# Changes to a nanobody modelled against an antibiotic biosynthesis monooxygenase

The target is antibiotic biosynthesis monooxygenase from an Actinomycetes bacterium.

Target sequence: MFALVVRFELRPEAVDDFDSLTSRTLAGIRADEGGTLLYVAARIADAPCSRVFMEIYSDRDAFDTHEQSSHTRRFLAERETMIESYRVEFLEPIDGKFPTW

Starting nanobody (VHH), numbered sequentially: QVQLQESGGGLVQAGGSLRLSCAASGTIYSTDSTGWYRQAPGKEREFVATILLDGSAAYADSVKGRFTISRDNAKNTVYLQMNSLKPEDTAVYYCAVWKFREGGKRYWGQGTQVTVSS

Computed backbone of the complex, before any changes:
């Protein structure tokens, strides 16, 4: 598995726009990305202008597919007007419980 | 890591044009963004425009229709074409790169002064 966590610090006036862009990106992920095992966008308690994305891919090729998709390239370009900064932690999963559906 | 060198700033009359360049040393990947920011005296640095390796771009509302960002991948250089310049565009313009593979570390150039006289 290939996993990462991204924390975004958003411009306060762009929070709603960022959430809208995220929803449109997730629609593409749901439709096209069979190798994306988890993609969750989350609010952070007591940090209303921050967001965390939790992402797990079946392998590096699945991550590369996600990076090259049109919905991801749109997200990467458009978010630049909305964020003040971001940080990425690349993860090696040790253990976990995954949804069974 | 990456080093950035801006050029192309100067003095221009309102309504005029300038073209800024940002030459990068080091590899830029598809998840990295290269952009322009500006800082006027007494103000915070603000976003101007950004571009990805594939040419996808986005702009601040204040510059849409007047500024165009582009890149030459062979030269590893990003350009900002600034048309219909206004006195409020006066600022130091900085190039920056966000490096995804380095956890989101941002690299800055030294800046280039743009002055628009009325």

All structures and binding effects described here are computed, and none is measured.

Mutant 1. With T31N in CDR1 of the nanobody, predicted affinity increases over the starting design. Threonine only packs against target E67, whereas asparagine, whose amide reaches farther, donates a hydrogen bond to it. The backbone of binder S30 also gains a hydrogen bond to target R73, and both bonds plausibly contribute. This mutant becomes the reference for comparison.

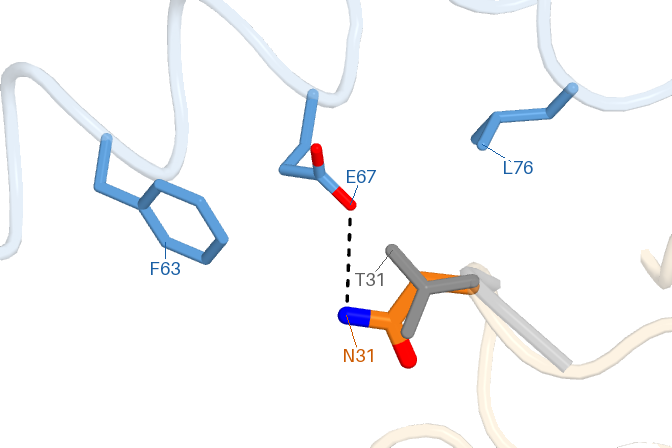
T31N near target F63, E67 and L76, with the old side chain gray, the new one orange and target residues blue. In every panel, a dashed line is a polar contact in that particular model; a bond that most other predictions lack is treated as absent in the text.

Mutant 2. S56T in CDR2 and W98R in CDR3 are together predicted to be beneficial. T56 packs against target R73, which serine only grazed. R98 gives up tryptophan's packing on target E84 and S85 but keeps Y86, and replaces a hydrogen bond to E80 with a salt bridge. A positive charge suits this acidic partner, though the contributions of the two changes cannot be separated. Both enter the reference.

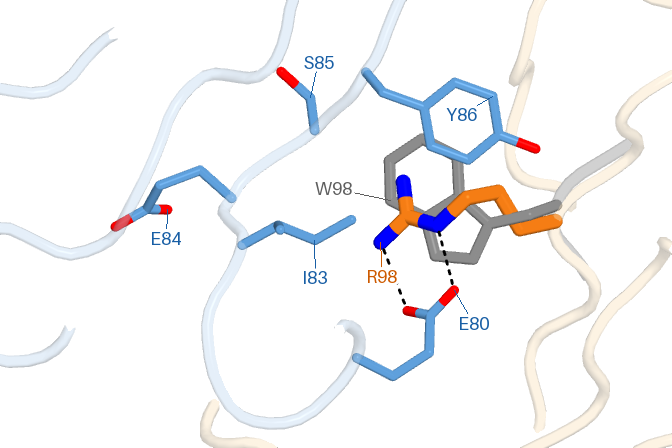
W98R with target E80, I83, E84, S85 and Y86.

Mutant 3. A57T in CDR2 is predicted to be neutral. Both alanine and threonine make only glancing contact with target A77, so the added hydroxyl and methyl groups appear to find no partner. The reference is unchanged.

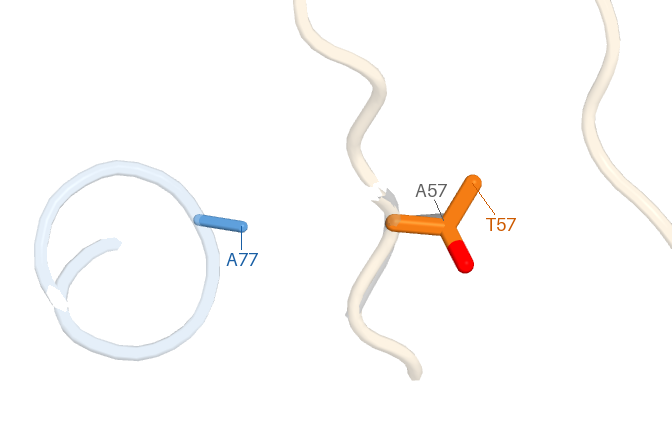
A57T beside target A77.

Mutant 4. L53E in CDR2 leaves predicted affinity about the same. Glutamate could in principle pair with target R73, but like leucine it stays at the fringe of that residue and forms no salt bridge. The reference keeps L53.

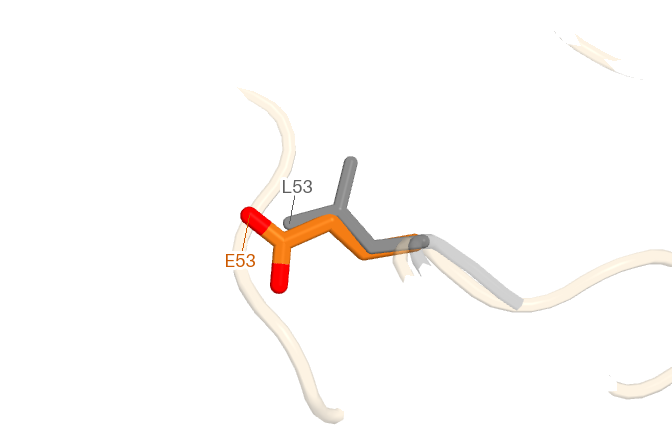
L53E, with no target residue close enough to be drawn.

Mutant 5. When S30K in CDR1 is combined with L52M in CDR2, the modelled interaction gets much weaker. K30 keeps the backbone bond to target R73 and adds a salt bridge to E67, while M52 retains L76 and A77 but loses leucine's packing on R73. In CDR3, F100 loses contact with target L4, and G103 loses its backbone hydrogen bond to target V88. These distant losses suggest a shift in binding position that outweighs the new ion pair. Neither change is kept.

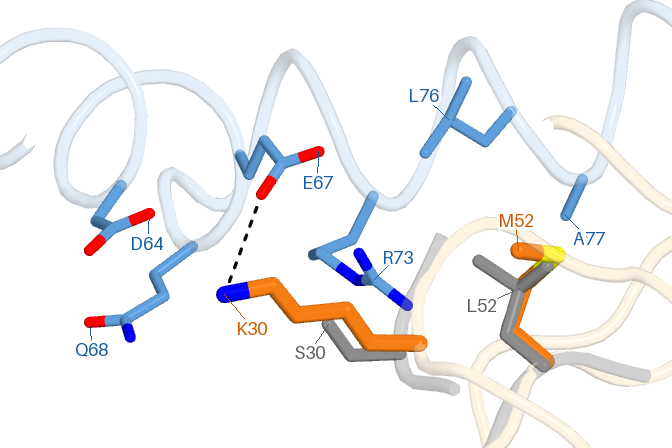
S30K and L52M with target residues including E67, R73, L76 and A77.

Mutant 6. K99L in CDR3 has no appreciable effect on predicted affinity. Lysine and leucine alike only brush target Y86, so greater hydrophobicity probably has little surface to act on. K99 stays in the reference.

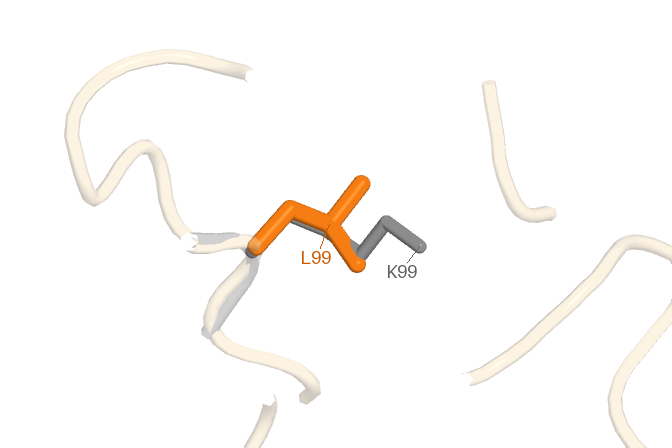
K99L, with no target residue within drawing range.

Mutant 7. For S33T in CDR1, the prediction is neutral. Threonine preserves the hydroxyl group and, like serine, packs against target E80 and hydrogen bonds to it. The extra methyl seems to be tolerated without adding anything, and the reference retains serine.

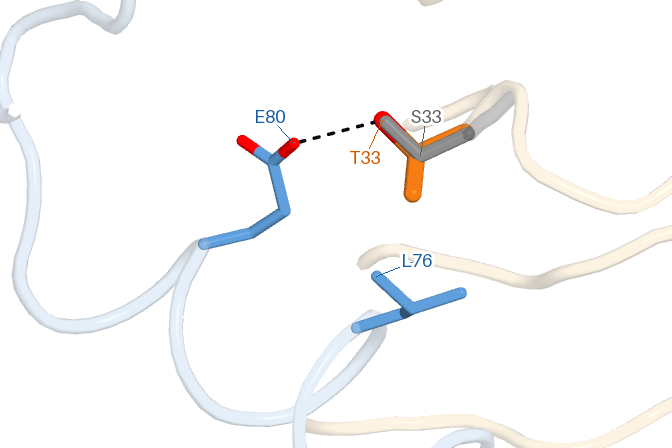
S33T near target L76 and E80.

Mutant 8. A57T returns alongside R101Y in CDR3, and predicted affinity increases. R101 places a positive charge close to target R60. Tyrosine removes that repulsion, hydrogen bonds to R60 and packs against target F90. T57 still only skims target A77 and was neutral alone in mutant 3, so the gain most likely comes from Y101. The reference takes on both changes.

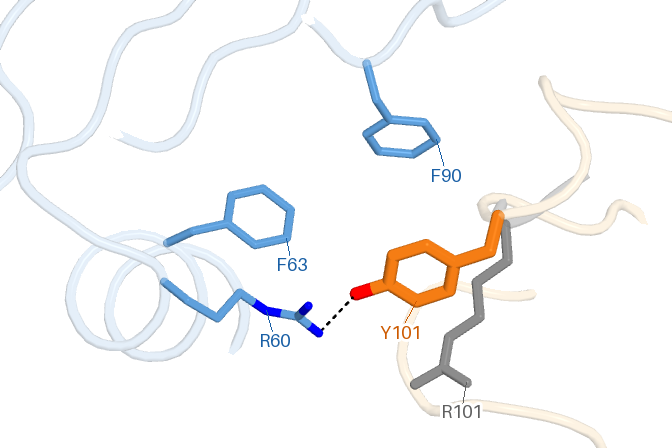
R101Y with target R60, F63 and F90.

Mutant 9. G103L in CDR3 is predicted to be strongly deleterious. Glycine forms a backbone-to-backbone hydrogen bond with V88, on a target strand. Leucine packs against R87, V88 and F90 but loses that bond, and binder F100 loses contact with target Y86. A new hydrogen bond from framework Y37 to target E80 does not compensate. Glycine probably permits a close approach to the strand that a bulky side chain prevents, and it is retained.

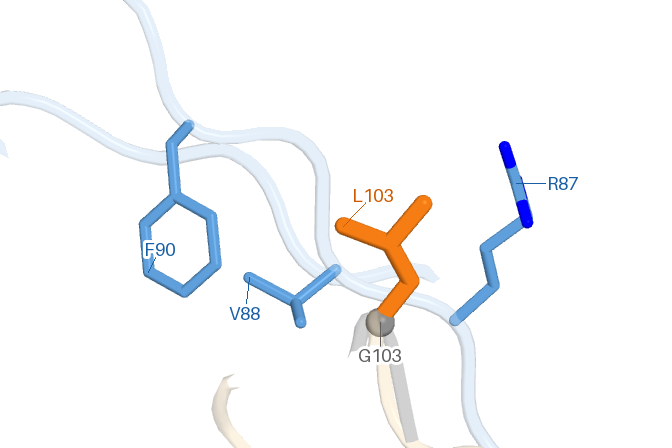
G103L against target R87, V88 and F90.

Mutant 10. With L52I in CDR2, predicted affinity decreases. Leucine lies across target R73, L76 and A77, while isoleucine, which branches closer to the backbone, misses A77. Binder D54, T56 and R98 gain some packing, but the S30 backbone bond to target R73 disappears. The fit to this helical surface appears to depend on shape as well as hydrophobicity, and L52 stays.

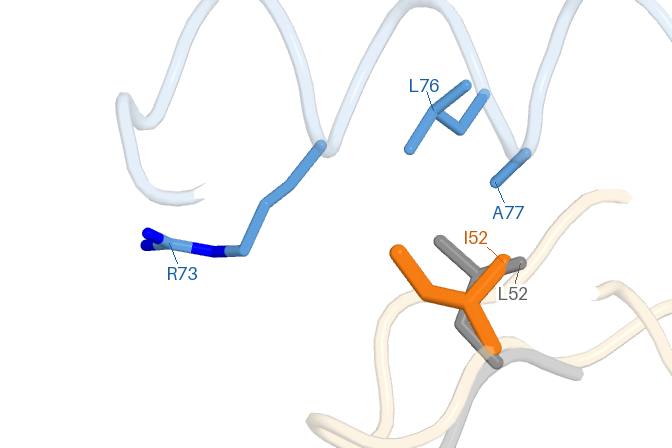
L52I with target R73, L76 and A77.

Mutant 11. The CDR3 pair R98H and F100I makes the modelled interaction much weaker. H98 still contacts target E80 and Y86, but a hydrogen bond replaces the salt bridge. F100 packs among target L4, F63, Y86, V88 and F90, whereas the smaller isoleucine loses the first two and only grazes the rest. Binder Y37 gains a hydrogen bond to E80. Both the lost ion pair and the underfilled hydrophobic site may matter, and neither change is carried forward.

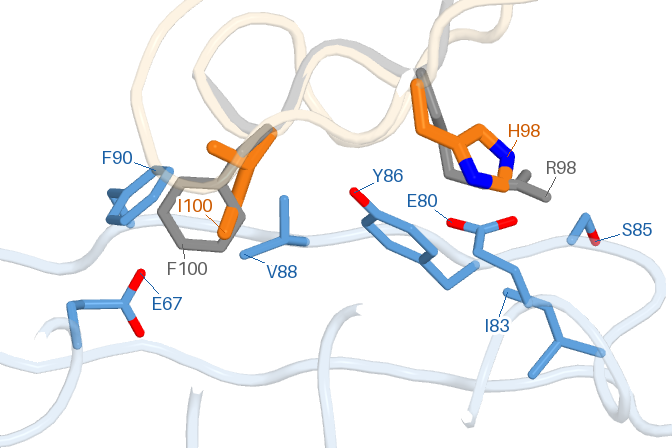
R98H and F100I with target residues including E80, Y86, V88 and F90.

Mutant 12. D54Q and Y59H, both in CDR2, lower predicted affinity. Uncharged Q54 packs against target R73 but cannot reproduce aspartate's salt bridge. The S30 backbone bond to R73 also goes, although binder T56 gains contact with target A77. Position 59 remains marginal to target T81 with either ring. The weakened hold on R73 is the likelier cause, but the changes are not tested separately. The reference stands.

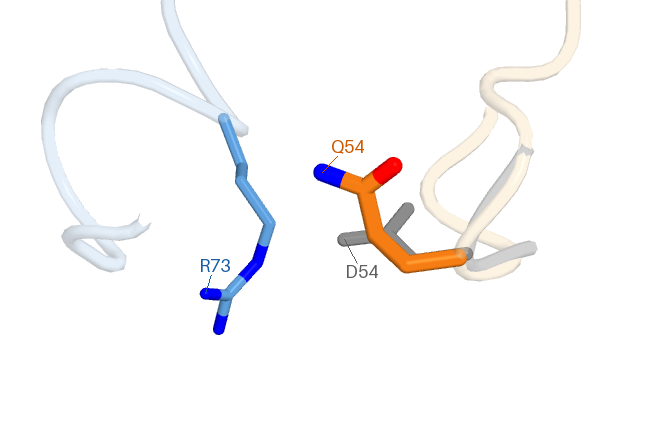
D54Q beside target R73.

Mutant 13. F100W in CDR3 produces a large decrease in predicted affinity. Tryptophan keeps contact with target Y86, V88 and F90 but not L4 or F63. The backbone bond from binder G103 to V88 is lost, while binder R98 gains packing on target E80. The larger ring probably cannot seat as phenylalanine does and displaces the loop. Together with mutant 11, this suggests a narrow preference for size and shape, and F100 is kept.

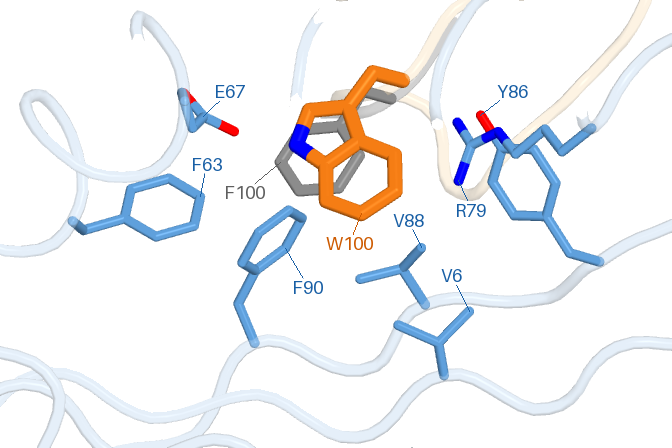
F100W with target residues including F63, Y86, V88 and F90.

Mutant 14. S30D in CDR1 together with T50R in CDR2 is predicted to be highly deleterious. In the reference, the S30 backbone bonds to target R73, and T50 packs against target A77 and E80. The mutant has no reliably modelled binding position, so its contacts cannot explain the result. A long, charged residue may fit poorly in threonine's place, but either change could be responsible. Both are discarded.

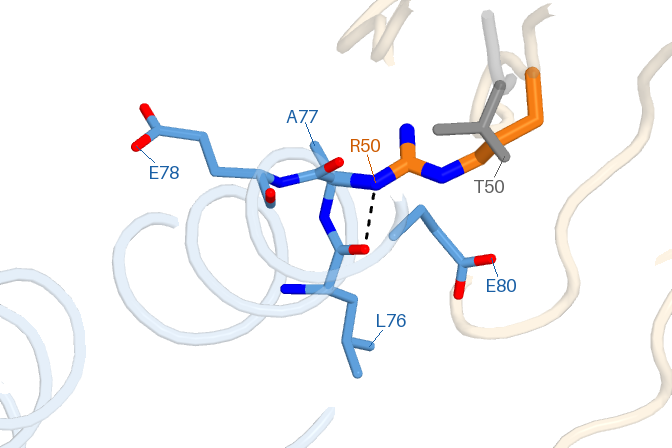
T50R with target L76, A77, E78 and E80.

Mutant 15. Combining R98E with G103L in CDR3 sharply decreases predicted affinity. The placement of the nanobody becomes uncertain, and no new contacts can be assigned. Glutamate would be expected to repel target E80, which R98 pairs with. However, G103L alone already carries a large penalty in mutant 9, so the cost of the charge reversal is unknown. The reference is unchanged.

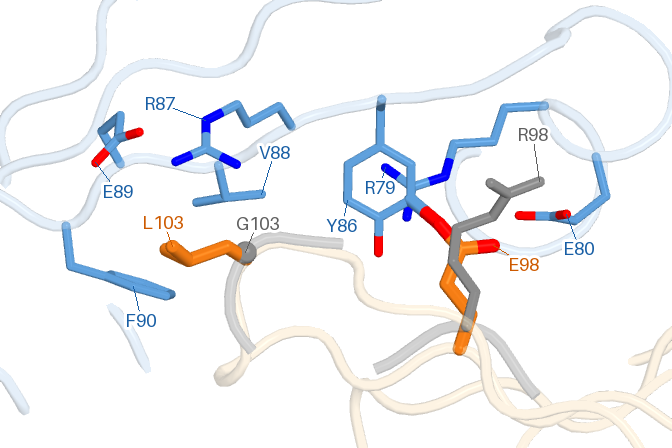
R98E and G103L with target residues including E80, Y86, R87 and V88.

Mutant 16. With Y101Q and G104V in CDR3, the modelled interaction gets weaker. Q101 still packs against target F90 but lacks tyrosine's hydrogen bond to R60. V104 gains a backbone bond to target Y86 and packs on R87, where glycine made little contact, and binder N31 and R98 also add contacts. Yet binder F100 loses its packing on target L4, F63 and Y86, which may outweigh these gains. Neither change is adopted.

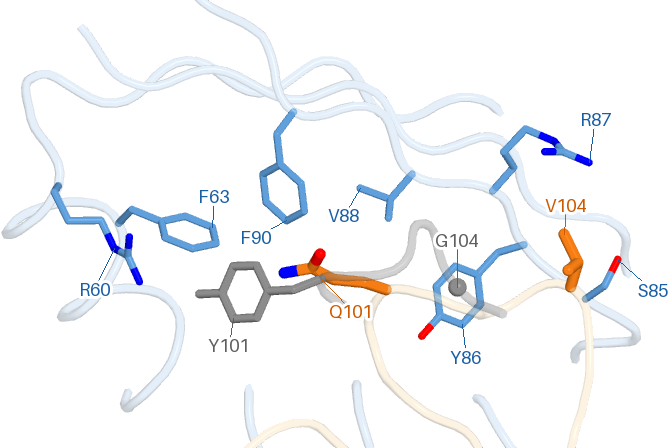
Y101Q and G104V with target residues including R60, Y86, R87 and F90.

Mutant 17. S33R in CDR1 greatly reduces predicted affinity. Serine sits against target E80 and hydrogen bonds to it, whereas the arginine mutant yields no dependable model of the complex. Since threonine is tolerated here, a plausible explanation is that arginine is too large, despite a charge complementary to E80. The reference keeps S33.

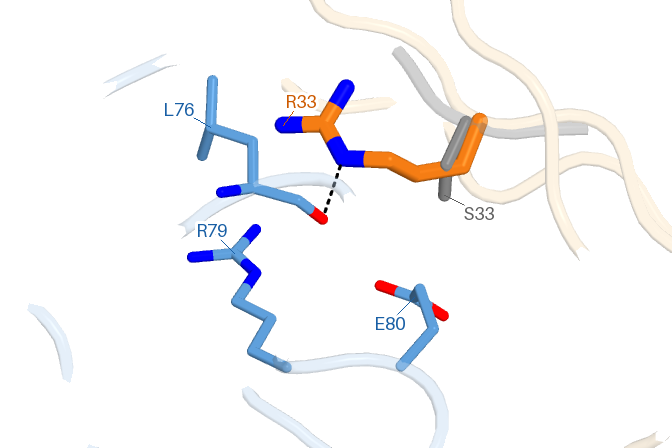
S33R near target L76, R79 and E80.

Mutant 18. T50D in CDR2 is predicted to be severely deleterious, and no binding position can be assigned with confidence. Threonine packs against target A77 and E80, so aspartate would probably bury a negative charge beside another. Mutant 14, with arginine here, also fares poorly, consistent with a need for a small, uncharged residue. T50 is retained.

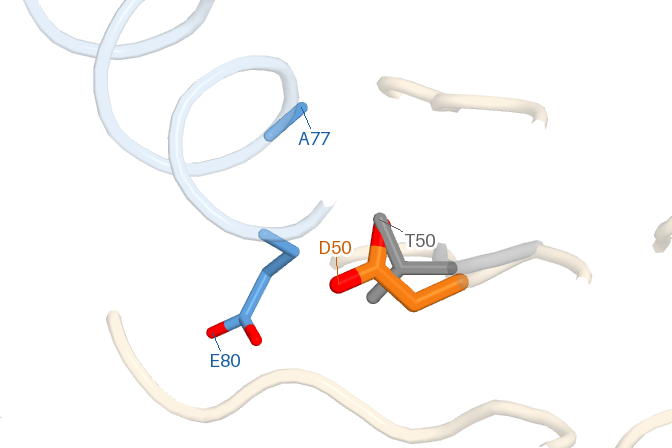
T50D laid onto the pose of the reference, with target A77 and E80.

The best design overall is mutant 8, which carries T31N, S56T, A57T, W98R and R101Y. Its interface is confidently modelled, and its predicted affinity is far higher than that of the starting nanobody.

Final sequence: QVQLQESGGGLVQAGGSLRLSCAASGTIYSNDSTGWYRQAPGKEREFVATILLDGTTAYADSVKGRFTISRDNAKNTVYLQMNSLKPEDTAVYYCAVRKFYEGGKRYWGQGTQVTVSS

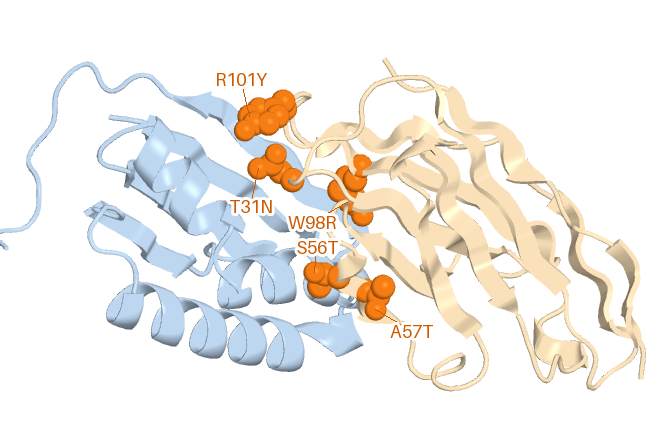
The whole final complex, with the target pale blue, the binder pale orange and side chains that differ from the start as orange spheres.

The predictions favor a binder that engages both the helices and the adjoining strand of this target. In CDR3, they favor phenylalanine at 100 to fill the site formed by target L4, F63, Y86, V88 and F90, and glycine at 103 to allow backbone bonding to V88. Tyrosine at binder 101 suits target R60 and F90, where a positive charge is best avoided.

Around target E80, the favored arrangement is a salt bridge from binder R98, a small hydroxyl-bearing residue at 33 and a compact, uncharged threonine at 50, with framework F47 packing alongside. Farther along the helices, binder L52 covers target R73, L76 and A77, D54 and the S30 backbone hold R73, and N31 hydrogen bonds to E67. Binder positions 53, 57 and 99 are peripheral and tolerate the changes tried.

The predictions disfavor bulk at binder 33 and 103, charge at 50, and departures from the shapes of L52 and F100. Added contacts bring no net predicted benefit in the mutants that disturb F100 or the backbone bond at G103.